Mutating a nanobody against a phage tail assembly protein

The target is a phage tail assembly protein from Chromobacterium, possibly a single domain of it: MAVKEYQLSAPIEAHGETLTVLSLSQPTNRQVQEIGMLPYRVSDDGTPQPLPQWCARYIAKSASIPPSSVDQIALHDFNELCWAMVGFFMKPESKP

The starting nanobody, numbered sequentially along its chain: QVQLVESGGGSVQAGGSLRLSCAASGKTNWIFILGWFRQAPGKEREGVAALYVFFGYTYYADSVKGRFTVSLDNAKNTVYLQMNSLKPEDTALYYCAASQKFSNYAFAEYSYDYWGQGTQVTVSA

The predicted pose of the binder on its target:
């Protein structure tokens, strides 16, 4: 499965180390079942919308960092990472 | 809010090349999809090329595959459309578009929240 690197705008502490880059793995089916909720909902117009509480759990699993480390992520990075978690669940096409 | 400004359009002979630029400004940190659309006279606007920024996916209309390349300069917040081997059929007004959300359909106009004013490309036989 693809691993994507995400450059943080500010460092965080995880596992006793300072991280400036997150290595994001695609969530596994087991991780999805363990969390019990998808990181998005579908709005009335059919577009996916992130659910931040659930996205945070996916970010922790995807980056292999504790939930407390996710709390340290700068807000604009966290927002972008939420959309990245949603993106792992999608298979985009050119046209409907 | 995101503002998009296209440039680089012009007139060129068939077989020639042009590079379109689209400078993005405003709240650009969260752009997930960058797209190029075009509208020829008397036709519906159509998707030409798209880039899913984080994931690196690229999509091209069949009519431009192998001739056009979309790319991004993150430092300048500028997306490019390199257009090679241009044909008269490529004559159109070219629009840059951006989405700050993930969408499943790269060439659906509803996938994009922000649009530029367009830049004209004219290809002579």
């Amino acid at each position: 499965m693809a691993v994507k690197e995400y450059q943080l705008s500010a460092p965080i502490e995880a596992h006793g180390e300072t991280l400036t880059v997150l290595s994001l793995s695609q969530p596994t089916n087991r991780q999805v079942q363990e969390i019990g909720m998808l990181p998005y909902r579908v709005s009335d117009d059919g577009t996916p919308q992130p659910l931040p509480q659930w996205c945070a759990r996916y970010i922790a699993k995807s980056a292999s960092i504790p939930p407390s480390s996710v709390d340290q992520i700068a807000l604009h990075d966290f927002n972008e990472l939420c959309w990245a978690m949603v993106g792992f669940f999608m298979k985009p096409e050119s046209k409907p | 809010q995101v503002q998009l400004v296209e440039s680089g359009g012009g007139s060129v002979q068939a077989g020639g090349s042009l590079r379109l630029s689209c400078a993005a400004s405003g709240k650009t940190n969260w752009i997930f999809i960058l797209g190029w659309f075009r509208q020829a006279p008397g036709k519906e606007r159509e998707g030409v090329a798209a880039l899913y920024v984080f994931f690196g996916y690229t999509y091209y209309a069949d009519s431009v595959k192998g001739r056009f390349t979309v790319s991004l300069d993150n430092a300048k917040n500028t997306v490019y459309l390199q257009m090679n081997s241009l044909k008269p059929e490529d004559t159109a007004l070219y629009y840059c578009a951006a989405s700050q959300k993930f969408s499943n359909y790269a060439f659906a106009e509803y996938s994009y929240d922000y649009w530029g004013q367009g830049t004209q490309v004219t290809v002579s036989a």

All structures here are computed, and every effect on binding is a prediction that has not been measured in an experiment.

What does A106Y do to the starting design, which is our first parent? The binder's Ala106, in CDR3, forms backbone-to-backbone hydrogen bonds with the target's Glu93 and Ser94. The modelled interface deteriorates. Tyr106 lies against target Pro92, Glu93 and Ser94 but keeps the backbone bond only to Glu93. Although binder Phe107 gains target Lys95, binder Tyr57 loses Pro92, and Tyr59 loses both its hydrogen bond to Pro92 and its contact with Glu93. In this pose the ring seems to displace more than it adds.

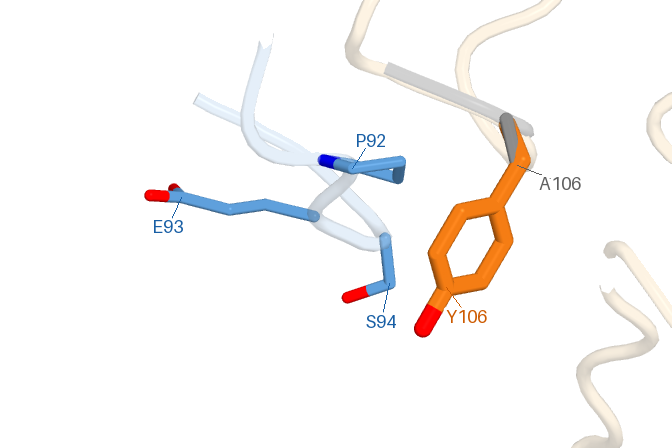
A106Y beside target Pro92, Glu93 and Ser94, with the old side chain gray, the new one orange and the target's residues blue. Throughout, dashed lines are the polar contacts of just the one model drawn; the text counts only contacts that most of the models share.

How does N104R fare? The binder's Asn104, also in CDR3, touches target Met90 and bonds to Glu93 through the backbone. The mutation is predicted to be harmless, with no real gain, so the parent stays. Arg104 makes the same contacts, probably because a main-chain hydrogen bond depends little on the side chain.

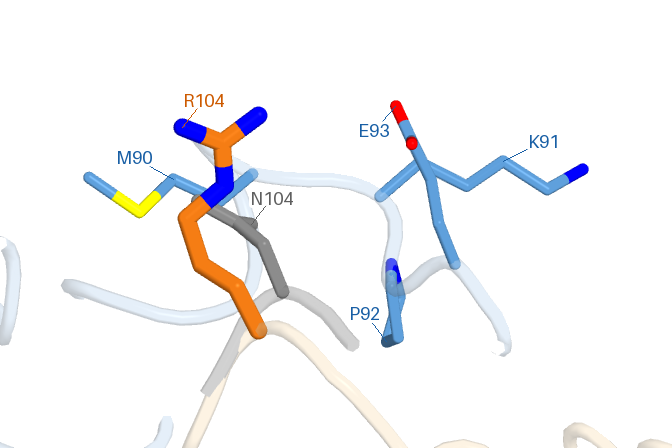
N104R with target Met90, Lys91, Pro92 and Glu93.

What follows from F102S? In CDR3, the binder's Phe102 rests against Trp83 and Gly87 of a target helix and Met90 and Pro92 of the loop after it. The predicted effect is strongly negative. The mutant cannot be placed reliably on the target, presumably because a small polar serine leaves this broad, mostly nonpolar patch uncovered.

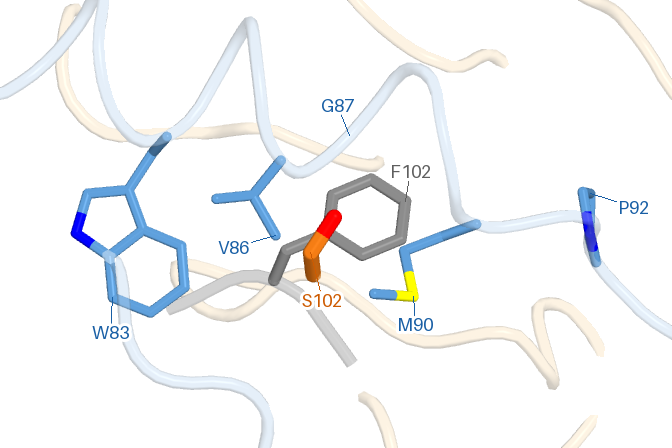
F102S with target Trp83, Val86, Gly87, Met90 and Pro92.

What happens with F54I? The binder's Phe54, in CDR2, contacts the target's Lys4, Tyr6, Leu24 and Ala84. The modelled interface deteriorates sharply, and no trustworthy binding position emerges. Isoleucine is hydrophobic too, so that property alone is evidently not enough; its short, branched shape may fit poorly.

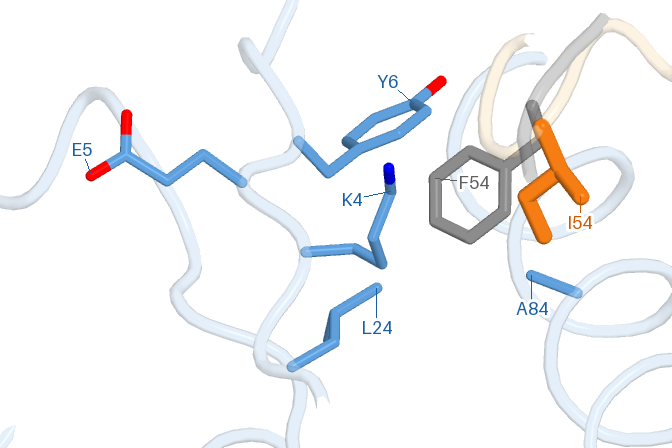
F54I laid onto the parent's pose, near target Lys4, Tyr6, Leu24 and Ala84.

And what of F54N, which puts a polar amide in place of the same ring beside target Lys4, Tyr6, Leu24 and Ala84? It is predicted to be very harmful. Again the model cannot settle on a complex. Asparagine may be too short either to replace the ring's contacts or to find others.

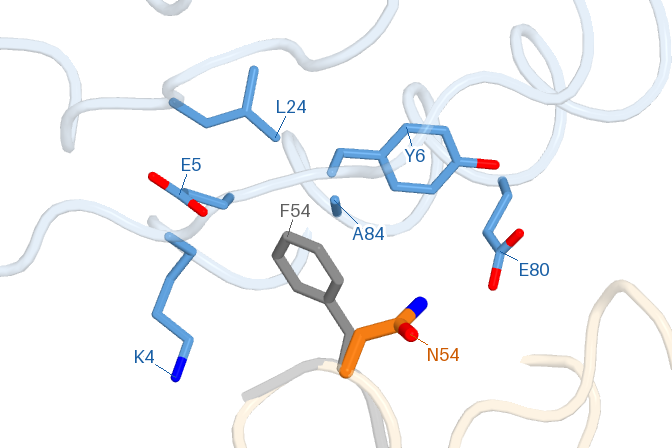
F54N laid onto the parent's pose, near target Lys4, Tyr6, Leu24, Glu80 and Ala84.

How does F54K compare, with a positive charge replacing the ring that meets target Lys4, Tyr6, Leu24 and Ala84? The modelled interface improves, and this mutant becomes the parent. The binder shifts on the target, and Lys54 lies against target Trp83 instead of the old patch. Binder Phe32 picks up target Thr47 and Pro48, and Phe55 picks up Trp83. Both let go of target Ala84, while binder Trp30 leaves Glu80. A long, flexible lysine can lie along a tryptophan ring in a way that isoleucine and asparagine may not manage, though the gain could belong to the whole rearrangement.

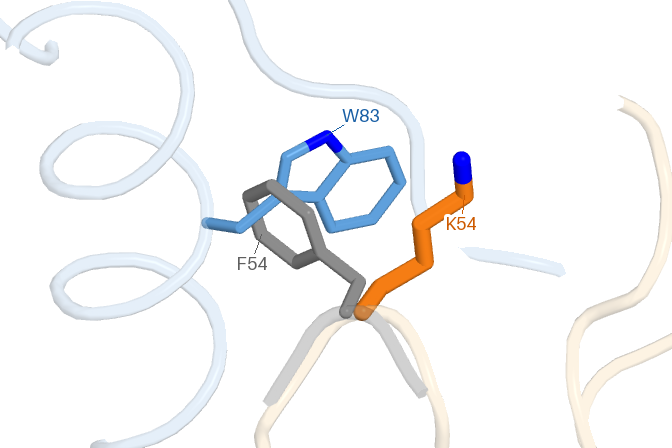
F54K beside target Trp83, with the old binder laid onto the new pose.

What is the effect of Y59L on this parent? The binder's Tyr59, in CDR2, hydrogen bonds to the backbone of target Pro92 and touches Pro92, Glu93 and Ser94. The predicted effect is negative, and large. Leu59 still meets Pro92 and Glu93, but the hydrogen bond and the Ser94 contact go, and binder Tyr105 loses Glu93. Lacking tyrosine's reach and hydroxyl, leucine probably holds the target loop less well.

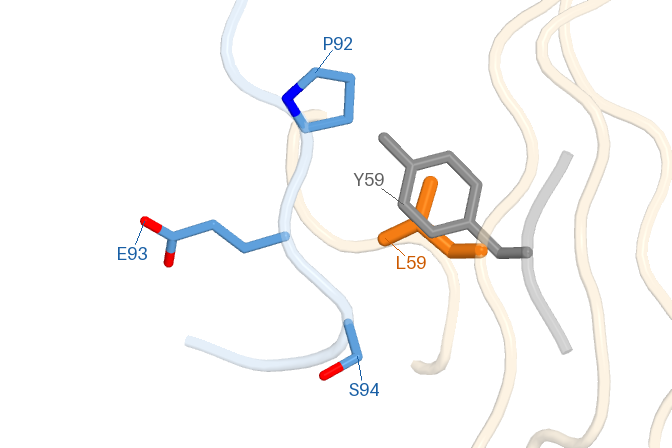
Y59L with target Pro92, Glu93 and Ser94.

What does Y105W bring? The binder's Tyr105, in CDR3, lies along Glu93, Lys95 and Pro96 at the end of the target chain. The mutation is predicted to be harmful. Trp105 touches the same residues, so the contacts do not explain the decline; the larger ring may simply fit less comfortably.

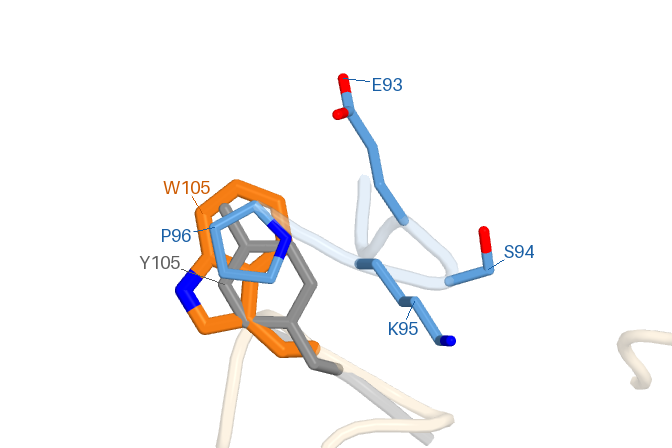
Y105W with target Glu93, Ser94, Lys95 and Pro96.

What does F102S do in the shifted pose? The binder's Phe102 now sits against target Thr47, Pro48, Met90 and Pro92, and its backbone hydrogen bonds to Thr47. The modelled interface deteriorates severely, leaving no dependable placement. Serine could in principle make the same backbone bond, which suggests that the ring is needed to hold this position in place.

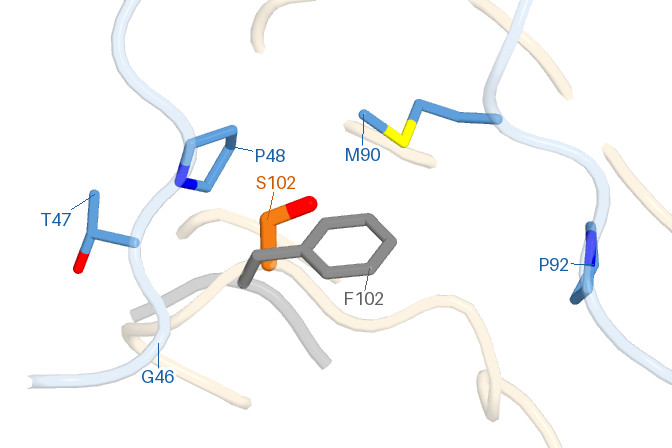
F102S with target Gly46, Thr47, Pro48, Met90 and Pro92.

How does the binder respond to Y105N, a change to the ring that runs along target Glu93, Lys95 and Pro96? The predicted effect is strongly negative. Asn105 only grazes those residues. Binder Phe107 gains target Pro96, but the backbone bonds from Ala106 to target Glu93 and Ser94, and from Phe107 to Ser94, all disappear. The ring therefore appears to steady the target's tail so that neighboring main chain can pair with it.

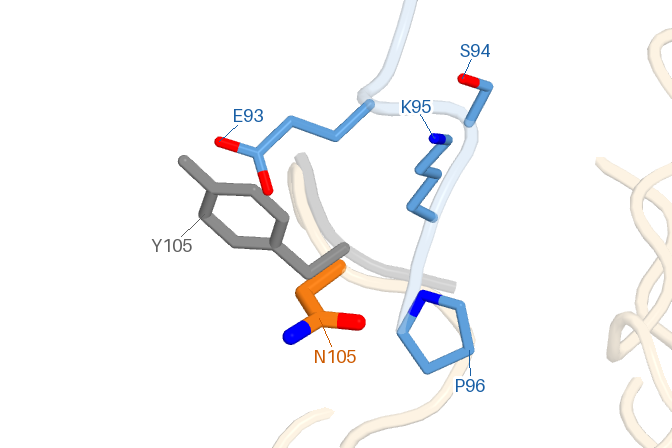
Y105N with target Glu93, Ser94, Lys95 and Pro96.

What comes of F102Y? It adds a hydroxyl to the binder ring that touches target Thr47, Pro48, Met90 and Pro92. The mutation is predicted to be helpful and is carried forward alongside F54K. Tyr102 keeps the backbone bond to Thr47 and the contacts with Thr47, Pro48 and Met90, but no longer meets Pro92. Keeping an aromatic ring probably preserves the fit, although no new contact accounts for the gain.

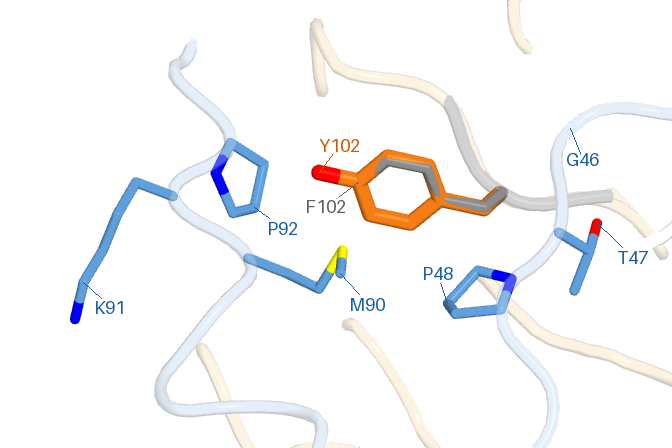
F102Y with target Thr47, Pro48, Met90 and Pro92.

What does A106Y do in a parent carrying F54K and F102Y? As before, the binder's Ala106 pairs through its backbone with target Glu93 and Ser94. This time the modelled interface improves, and the mutant becomes the parent. Tyr106 covers target Pro92, Glu93 and Ser94 and keeps the backbone bond to Glu93, while binder Tyr57 and Tyr59 suffer the same losses as before. The difference at this position is a hydrogen bond from Tyr106 to the backbone of Ser94, which the earlier mutant lacked. That bond, or the shifted pose, may tip the balance, so a mutation's value can depend on its background.

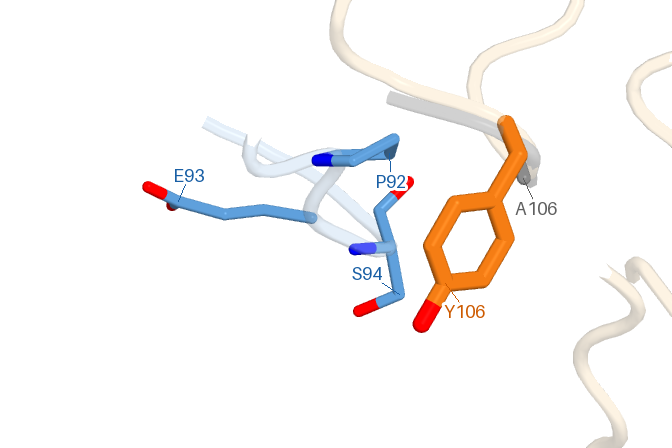
A106Y with target Pro92, Glu93 and Ser94.

How does N104R play out here, where the binder's Asn104 makes only its backbone bond with target Glu93? The predicted effect is neutral, and the mutation is not kept. Arg104 retains that bond, adds a salt bridge to Glu93, touches target Pro92 and hydrogen bonds to the backbone of Lys91. These additions bring no clear benefit, perhaps because ordering a flexible arginine and stripping away its water cost as much as they return.

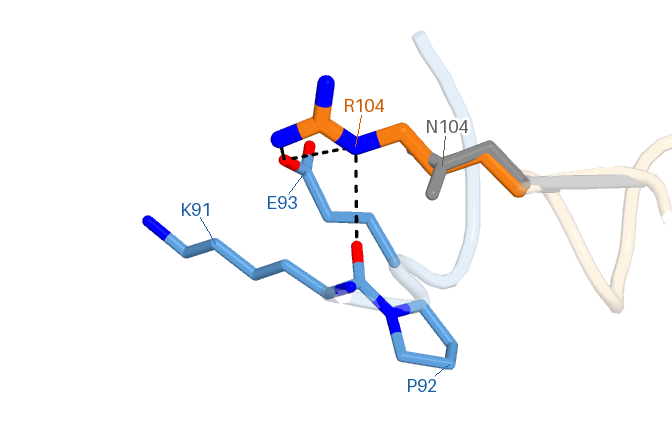
N104R with target Lys91, Pro92 and Glu93.

What results from Y105I, which puts a branched hydrophobic side chain where the binder's tyrosine meets target Glu93, Lys95 and Pro96? The modelled interface deteriorates greatly. Ile105 keeps Lys95 and Pro96 but misses Glu93, and binder Phe107 loses Lys95. Isoleucine seems unable to span the tail as a flat ring does.

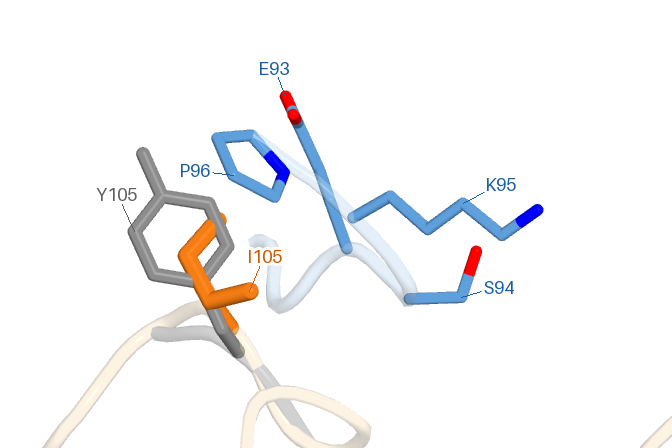
Y105I with target Glu93, Ser94, Lys95 and Pro96.

What about Y105S, which offers a hydroxyl without a ring to the same target residues, Glu93, Lys95 and Pro96? It is predicted to be highly harmful, and the position of the binder becomes uncertain. Together with the other mutants at this site, this suggests that an aromatic surface matters and that tyrosine's is close to the ideal size.

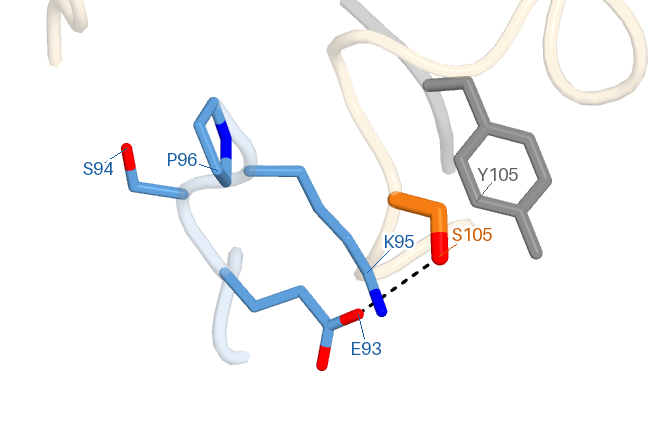
Y105S with target Glu93, Ser94, Lys95 and Pro96.

What does Y102L do? The binder's Tyr102 contacts target Thr47, Pro48 and Met90, with a backbone bond to Thr47. The predicted effect is heavily negative, and the mutant yields no credible complex. Since leucine fares badly just as serine does, the site probably calls for a flat aromatic ring, and hydrophobic bulk alone will not serve.

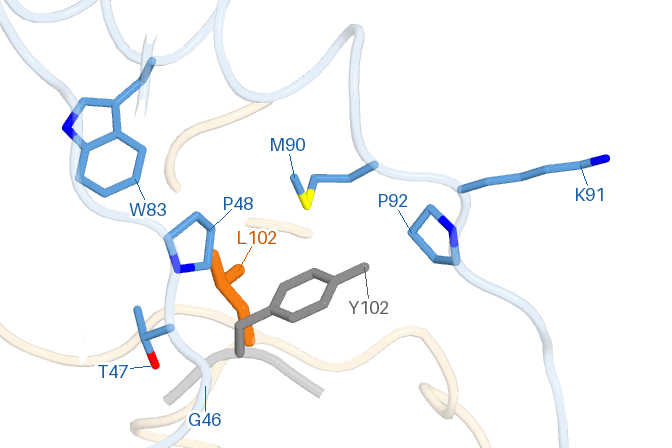
Y102L laid onto the parent's pose, near target Thr47, Pro48, Trp83 and Met90.

The best design overall carries F54K, F102Y and A106Y. Its modelled interface is confidently predicted and far better than that of the starting design.

Its sequence is: QVQLVESGGGSVQAGGSLRLSCAASGKTNWIFILGWFRQAPGKEREGVAALYVKFGYTYYADSVKGRFTVSLDNAKNTVYLQMNSLKPEDTALYYCAASQKYSNYYFAEYSYDYWGQGTQVTVSA

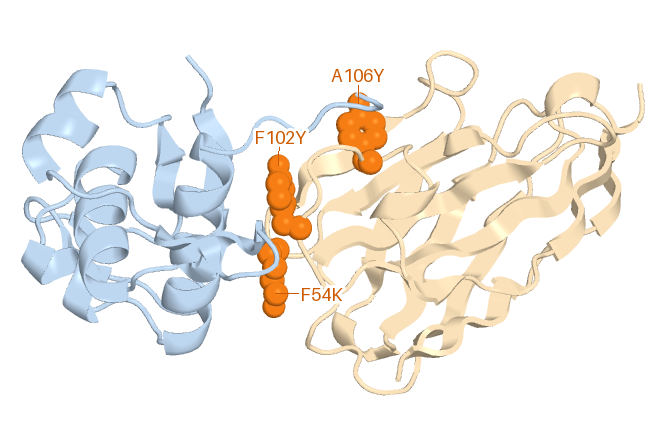
The whole final complex, with the target pale blue, the binder pale orange and the side chains that differ from the start as orange spheres.

For this target, the predictions favor a binder that grips the tail from Met90 to Pro96 with both backbone bonds and aromatic rings. Binder positions 104, 106 and 107 pair with the main chain of target Glu93 and Ser94, while Tyr105 lies along Glu93, Lys95 and Pro96. Tyrosine is preferred to leucine at binder position 59, near target Pro92, and to alanine at 106, though the latter holds only once F54K and F102Y are present. Binder position 102 wants an aromatic ring, preferably tyrosine, against target Thr47, Pro48 and Met90. On the target helix, Trp83 is met by the binder's Lys54 together with Phe32 and Phe55, which were never varied.

The predictions argue against serine or leucine at binder position 102, isoleucine or asparagine at 54, and small, branched or oversized replacements for Tyr105. Position 104 accepts either asparagine or arginine, and even an added salt bridge there brings no clear predicted gain.